# A nanobody against a Streptomyces DUF6303 family protein

The surface this nanobody covers on its target, a DUF6303 family protein from Streptomyces, combines strands bearing aromatic side chains with loops of charged and hydrophobic residues. All structures and binding effects described here come from computation rather than measurement.

Target sequence: MNLKAHMSNRADWHLFVVLMKETRWPSHDWPDGTSIPTPAERVRVLADLGYEIEPGAEWSWIEGEPIEDWDAPVLLMASVSVRPIESGDER

Starting nanobody: QVQLVESGGGLVQAGGSLRLSCAASGYTSSILFIGWFRQAPGKEREGVAAMNMGFSPPLYADSVKGRFTISRDKGKNTVYLQMDSLKPEDTATYYCAAILRRNRTVEFSHWGQGTQVTVSS

A model of the two together, with the target as the first chain:
């Protein structure tokens, strides 16, 4: 199963694992004013949620849709392929 | 204070198409995601498509990928689900749902009343 984690600065920085069929997705919020979470912090947060980045996967970044307020901060999202850490999961 | 209202359900023959609408009102600037879920009798509710508001591309469950398309109307708070190549297995009550930023969890917490889609063979 090829799962994705997303990380976005809409509101405060937050990260979540997309589980399409579920109504609640594993997630973490960073405090207001936090800068872009470091790669190490992202790995630590994912592990706390029970996930690890797929070997060889890299974070992919995009900007959000153009905003009318040019003084507002740019919306950013990053995504990466992840897998459950637990040994019971199989492909 | 977000309200969601679905419309566009109905009866259609297999292979046909329907377009569902989800009109959002109230404090819509707080919406992070709008998604479509479905529930058939005796089955658990499952997500089929979701849109991260402000970002692309949309997300799809494998069972509907290539057949269903989620989109939104610029200038309105309306999200659509175009359902093509419908199968009897798609028969369900379809719900529009939203994730709001306020709750510090990524959870679909606001739901519409549902609209019935019935696909006859």
């Amino acid at each position: 199963m090829n799962l994705k984690a997303h990380m976005s600065n809409r509101a405060d920085w937050h990260l979540f694992v997309v589980l399409m069929k579920e109504t609640r997705w594993p997630s973490h919020d960073w405090p207001d004013g936090t800068s872009i979470p470091t790669p190490a912090e992202r790995v630590r947060v994912l592990a706390d949620l029970g996930y690890e980045i797929e070997p060889g996967a890299e974070w992919s970044w995009i900007e959000g849709e153009p905003i009318e307020d040019w003084d507002a901060p740019v919306l950013l999202m990053a995504s990466v392929s992840v897998r459950p850490i637990e040994s019971g999961d199989e492909r | 204070q977000v309200q969601l209202v679905e419309s566009g359900g109905g009866l259609v023959q297999a292979g046909g198409s329907l377009r569902l609408s989800c009109a959002a009102s109230g404090y819509t600037s707080s919406i992070l995601f709008i998604g479509w879920f479905r529930q058939a009798p005796g089955k658990e509710r499952e997500g089929v498509a979701a849109m991260n508001m402000g970002f692309s591309p949309p997300l799809y469950a494998d069972s509907v990928k290539g057949r269903f398309t989620i989109s939104r109307d610029k200038g309105k708070n309306t999200v659509y689900l175009q359902m093509d190549s419908l199968k009897p297995e798609d028969t369900a009550t379809y719900y529009c749902a939203a994730i709001l930023r306020r709750n510090r969890t990524v959870e679909f917490s606001h739901w519409g009343q549902g609209t019935q889609v019935t696909v006859s063979s």

Residues are numbered sequentially along each chain, without an antibody numbering scheme. Every substitution is in the binder, and each mutant is compared with the template, the best design so far.

## Contacts across the three CDRs

Problem: With tyrosine in place of Arg101, is the mutant predicted to retain less affinity than the template?

Solution: No, about the same. This CDR3 position still rests against target Ala11 but loses its salt bridge to target Asp29, so that charge pair seems dispensable here.

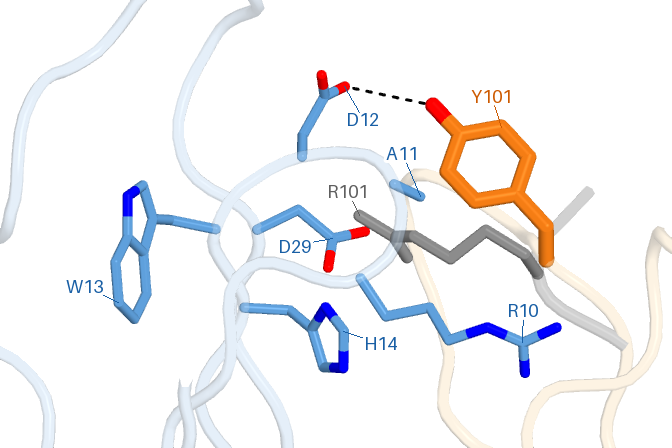
Tyrosine in place of Arg101 near target Ala11 and Asp29, with the old side chain gray, the new one orange and target residues blue. Each close-up shows one of several predicted models, with close polar atoms joined by dashes; a bond that most other predictions lack is treated as absent in the text.

Problem: Does modelled binding survive glutamine in place of Leu59 intact?

Solution: No, it weakens. Both side chains reach from CDR2 to target Val18 and Met20, but a polar amide probably suits these greasy neighbours less well. Binder Glu46 and Gly47 also lose contact with target Lys21.

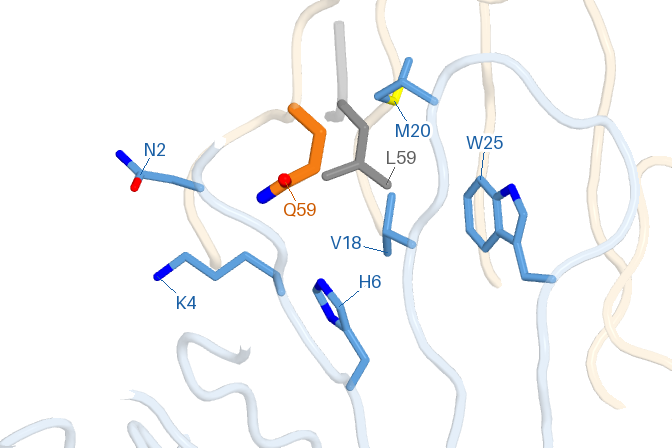
Glutamine in place of Leu59, with target Val18 and Met20.

Problem: Would tryptophan in place of Phe33 be worth keeping?

Solution: Not especially; predicted binding barely changes. Either CDR1 ring lies against target Phe16 and Trp25, so the extra bulk finds no new partner.

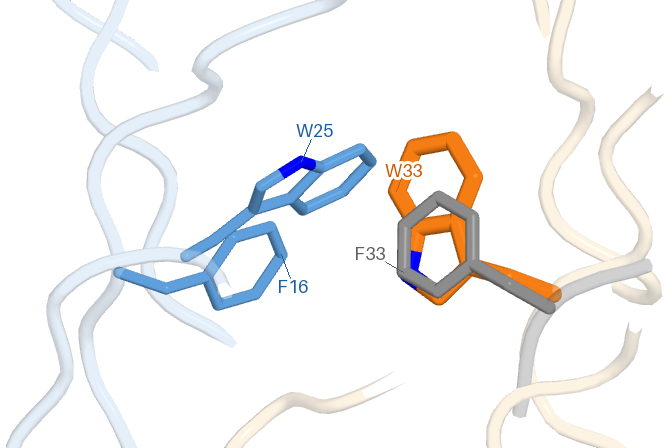
Tryptophan in place of Phe33, with target Phe16 and Trp25.

Problem: Does leucine in place of Phe55 make a stronger or a weaker candidate?

Solution: Weaker, the prediction suggests. The CDR2 ring spans target Ile62, Glu63, Gly64, Leu75, Leu76 and Met77, whereas leucine reaches only Ile62 and Gly64. The neighbouring backbone also loses hydrogen bonds to target Arg10 and Glu65. Leucine appears too small for this broad patch.

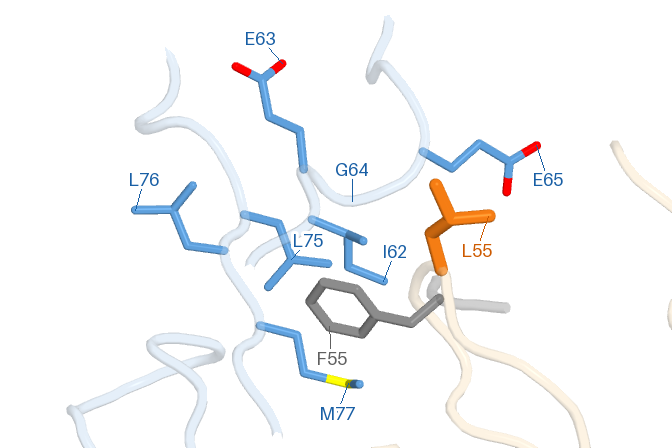
Leucine in place of Phe55, with target Ile62, Gly64, Leu75 and Met77.

Problem: How does the mutant with isoleucine in place of Leu32 compare with the template?

Solution: It is expected to bind about as well. Both isomers lean from CDR1 onto target Arg10, and losing the backbone hydrogen bond from binder Ile31 to that arginine has little apparent cost.

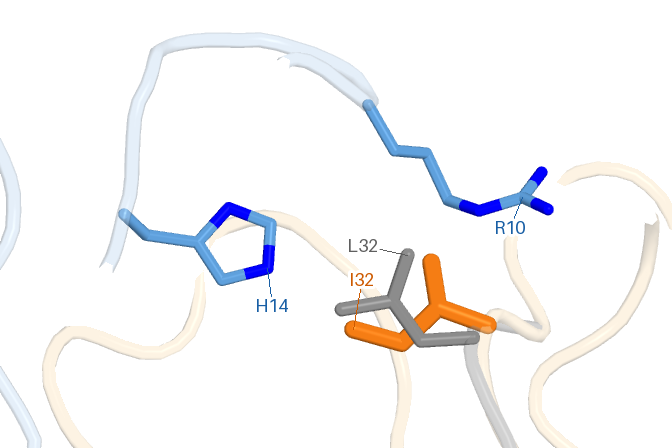
Isoleucine in place of Leu32, with target Arg10 and His14.

Problem: Is asparagine in place of Thr105 better, worse or the same for predicted binding?

Solution: Much the same. Both small polar side chains only graze target Arg24 and Ser27, leaving little to gain or lose.

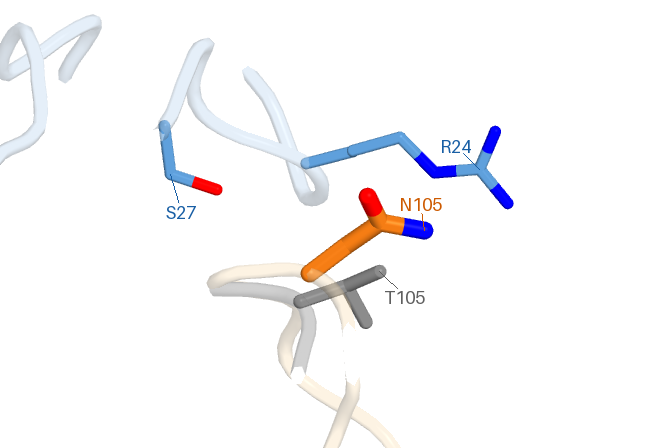
Asparagine in place of Thr105, with target Arg24 and Ser27.

## Around the target's Arg10

Problem: Does leucine in place of Gly54 lower the computed affinity?

Solution: No, it stays roughly level. Leucine preserves the backbone hydrogen bond with target Glu65 and adds contact with target Arg10 and Leu75. Binder Met53 and Arg101 each lose a contact, which may offset the gain.

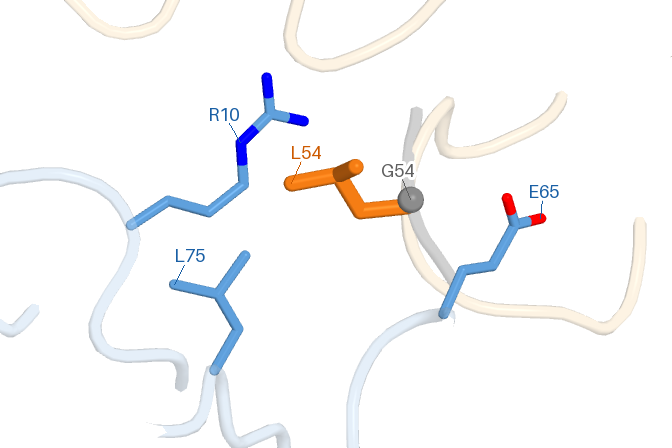
Leucine in place of Gly54, with target Arg10, Glu65 and Leu75.

Problem: Does predicted binding survive tyrosine in place of Leu32?

Solution: Yes, and it improves. Leucine meets only target Arg10, while tyrosine also reaches His14, Phe16 and Met77 and hydrogen-bonds to His14. A long ring with a polar tip seems to fit this mixed surface. Binder Ser29 and Arg101 gain hydrogen bonds to target Arg10 as Met53 loses one, and binder Glu46 forms a salt bridge with target Lys21. This mutant becomes the template.

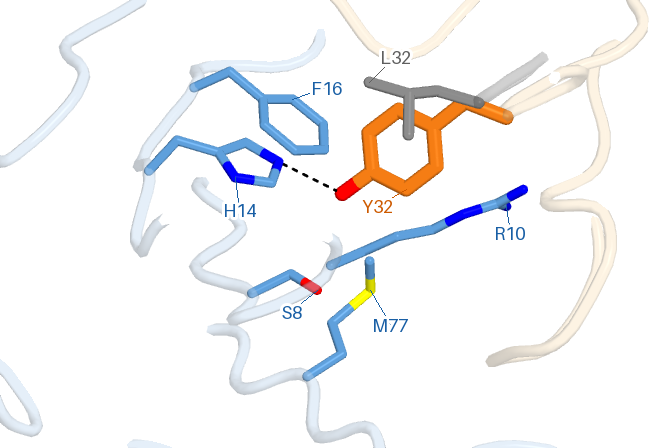
Tyrosine in place of Leu32, with target Arg10, His14, Phe16 and Met77.

Problem: Would aspartates in place of both Gly54 and Ser56 be worth keeping?

Solution: Yes, modelled binding improves. Asp54 keeps the backbone bond to target Glu65, touches target Leu75 and forms a salt bridge with target Arg10. Asp56, like serine, hardly meets the target, and binder Arg72 loses its salt bridge to Glu65. The new charge pair is a plausible explanation, though neither substitution is tested alone. Both join Tyr32 in the template.

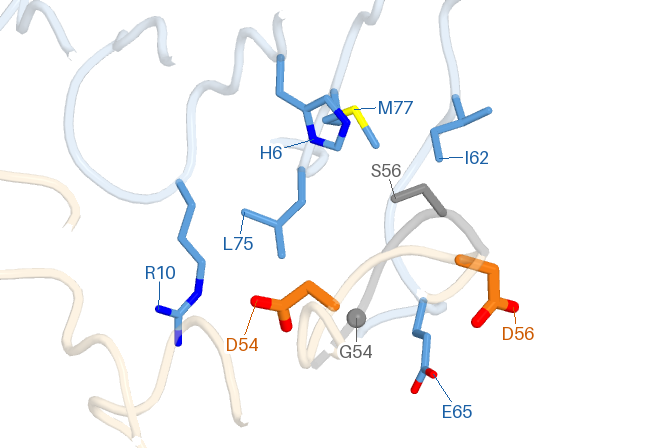
Aspartates in place of Gly54 and Ser56, with target Arg10, Ile62, Glu65 and Leu75.

## The hydrophobic patches and their rim

Problem: Do leucine in place of Phe33 and aspartate in place of Leu59 make a stronger or a weaker candidate?

Solution: Weaker, by prediction. Leu33 only brushes target Phe16 and Trp25. Asp59 hydrogen-bonds to target His6 and still touches Val18, but gives up Met20. Either loss of hydrophobic contact could be responsible.

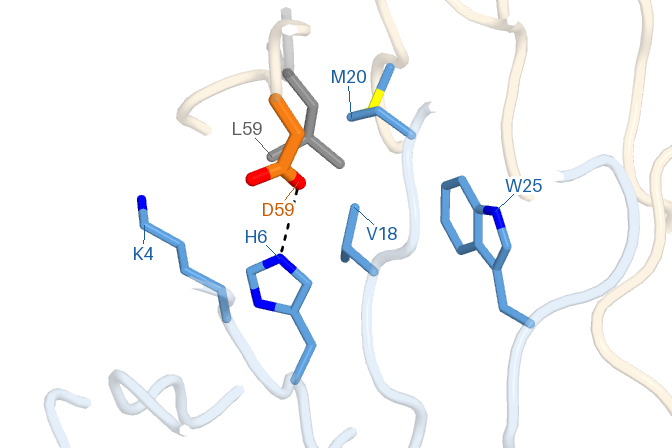
Aspartate in place of Leu59, with target His6, Val18 and Met20.

Problem: On the current template, how does leucine in place of Phe55 affect binding?

Solution: The mutant is predicted to bind more weakly. Leucine now reaches only target Gly64 and Met77, and binder Arg101 loses contact with target Ala11 and Asp12. In both backgrounds, leucine covers just part of the ring's patch.

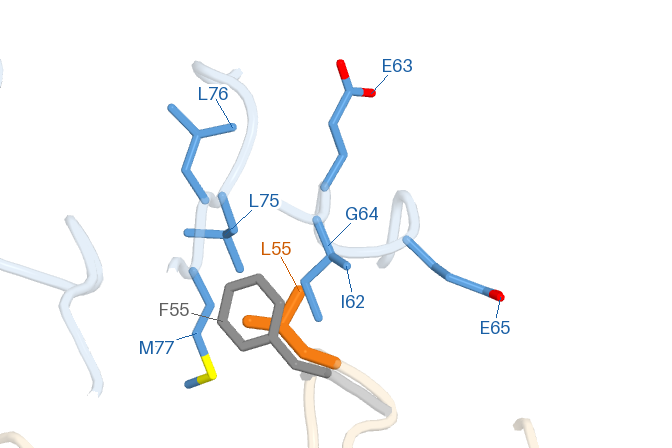
Leucine in place of Phe55, with target Ile62, Gly64, Leu75 and Met77.

Problem: Is the mutant with aspartate in place of Ser29 and asparagine in place of Asp56 better, worse or the same?

Solution: About the same in computed binding. Binder position 29 bonds to target Arg10 through its backbone, which either residue can supply. Position 56 stays peripheral, and its charge appears unnecessary.

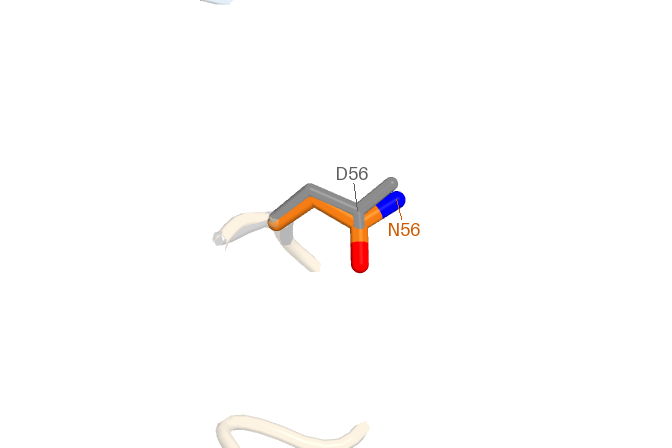
Asparagine in place of Asp56, with no target residue close enough to be drawn.

## CDR2 and the contacts around the target's Trp25

Problem: With phenylalanine in place of Asp54 and histidine in place of Phe108, is the mutant expected to retain less affinity?

Solution: Yes, far less. Phe54 touches target Arg10 and Leu75 but cannot form the salt bridge. In CDR3, His108 keeps the backbone bond to target Thr23 and the contact with Trp25, but trades packing against Thr23 for another hydrogen bond. Binder Glu46 also loses its salt bridge to target Lys21. The two substitutions' effects cannot be separated.

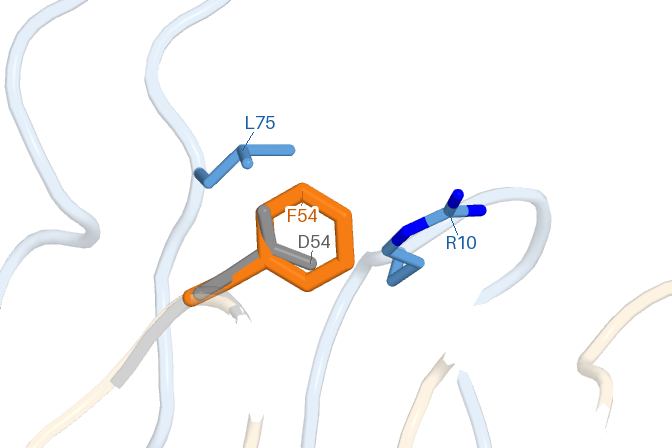
Phenylalanine in place of Asp54, with target Arg10 and Leu75.

Problem: Does modelled binding stay intact with isoleucine in place of Phe33 and serine in place of Phe55?

Solution: No, it declines. Ile33 keeps target Phe16 but loses Trp25, and Ser55 retains only target Met77 from the ring's broad patch. Binder Arg72 regains its salt bridge to target Glu65, apparently too little to compensate for removing both rings.

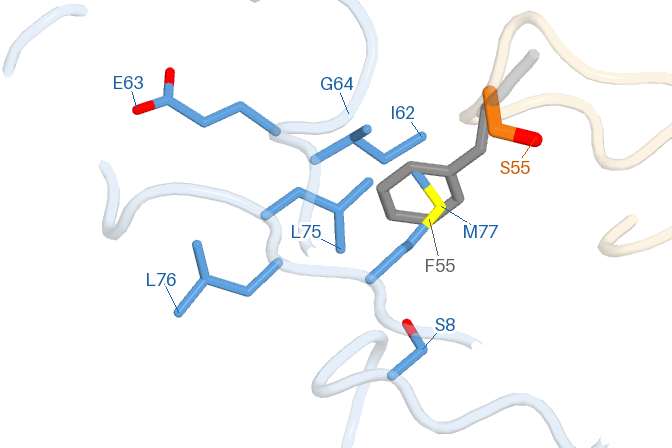
Serine in place of Phe55, with target Ile62, Gly64, Leu75 and Met77.

Problem: Would proline in place of Arg104 and methionine in place of Val106 be worth keeping?

Solution: Not particularly; predicted binding hardly moves. Position 104 skims target Ser27 and Asp29 either way. Methionine matches valine's contacts with target Phe16, Trp25 and Ser27, including the backbone bond to Trp25.

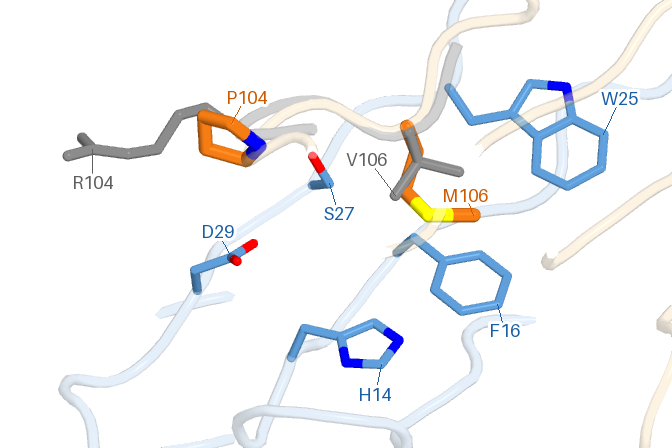
Proline in place of Arg104 and methionine in place of Val106, with target Phe16, Trp25, Ser27 and Asp29.

Problem: Do asparagine in place of Ser30 and leucine in place of Phe108 make a stronger or a weaker candidate?

Solution: Much weaker, according to the prediction. Asn30 loses serine's faint contact with target Arg10. Leu108 holds target Thr23 but misses Trp25, while the binder's framework loses bonds to target Lys21 and contact with Glu22. Removing the ring is the likelier cause, though it is not tested alone.

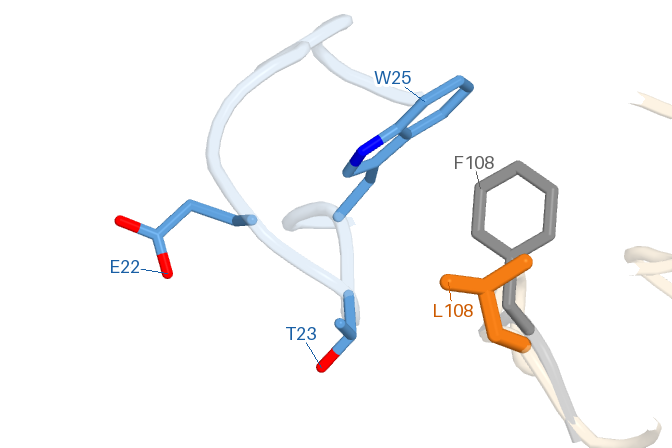
Leucine in place of Phe108, with target Glu22, Thr23 and Trp25.

## What the target wants from a binder

The best design carries Tyr32, Asp54 and Asp56. It is predicted to bind far better than the starting nanobody, with a confidently modelled interface.

Final nanobody: QVQLVESGGGLVQAGGSLRLSCAASGYTSSIYFIGWFRQAPGKEREGVAAMNMDFDPPLYADSVKGRFTISRDKGKNTVYLQMDSLKPEDTATYYCAAILRRNRTVEFSHWGQGTQVTVSS

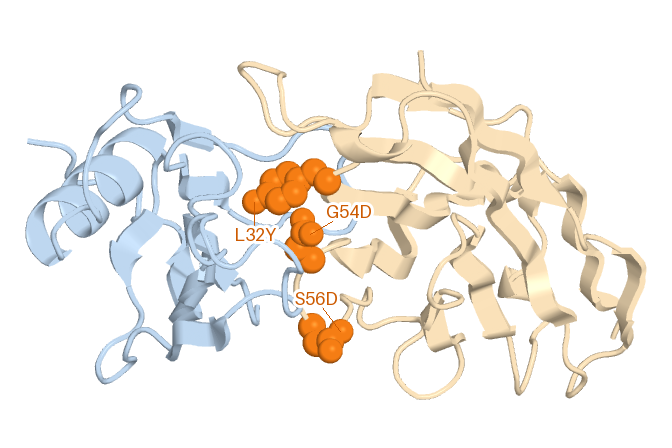
The final complex, with the target pale blue, the binder pale orange and side chains that differ from the start as orange spheres.

The predictions favor tyrosine at binder position 32, reaching target Arg10, His14 and Phe16, and phenylalanine at 55, covering the patch around target Ile62 and Met77. They also favor hydrophobic leucine at 59, against target Val18 and Met20.

With evidence drawn partly or wholly from paired substitutions, they favor aspartate at 54 beside target Arg10, an aromatic ring at 33 against target Phe16 and Trp25, and phenylalanine at 108 against target Thr23 and Trp25. Binder positions 29, 56, 101 and 104 to 106 tolerate the alternatives tried.

The changes to avoid, by these predictions, are smaller side chains at 55, polar ones at 59 and, less certainly, replacing Phe108 or removing the ring at 33.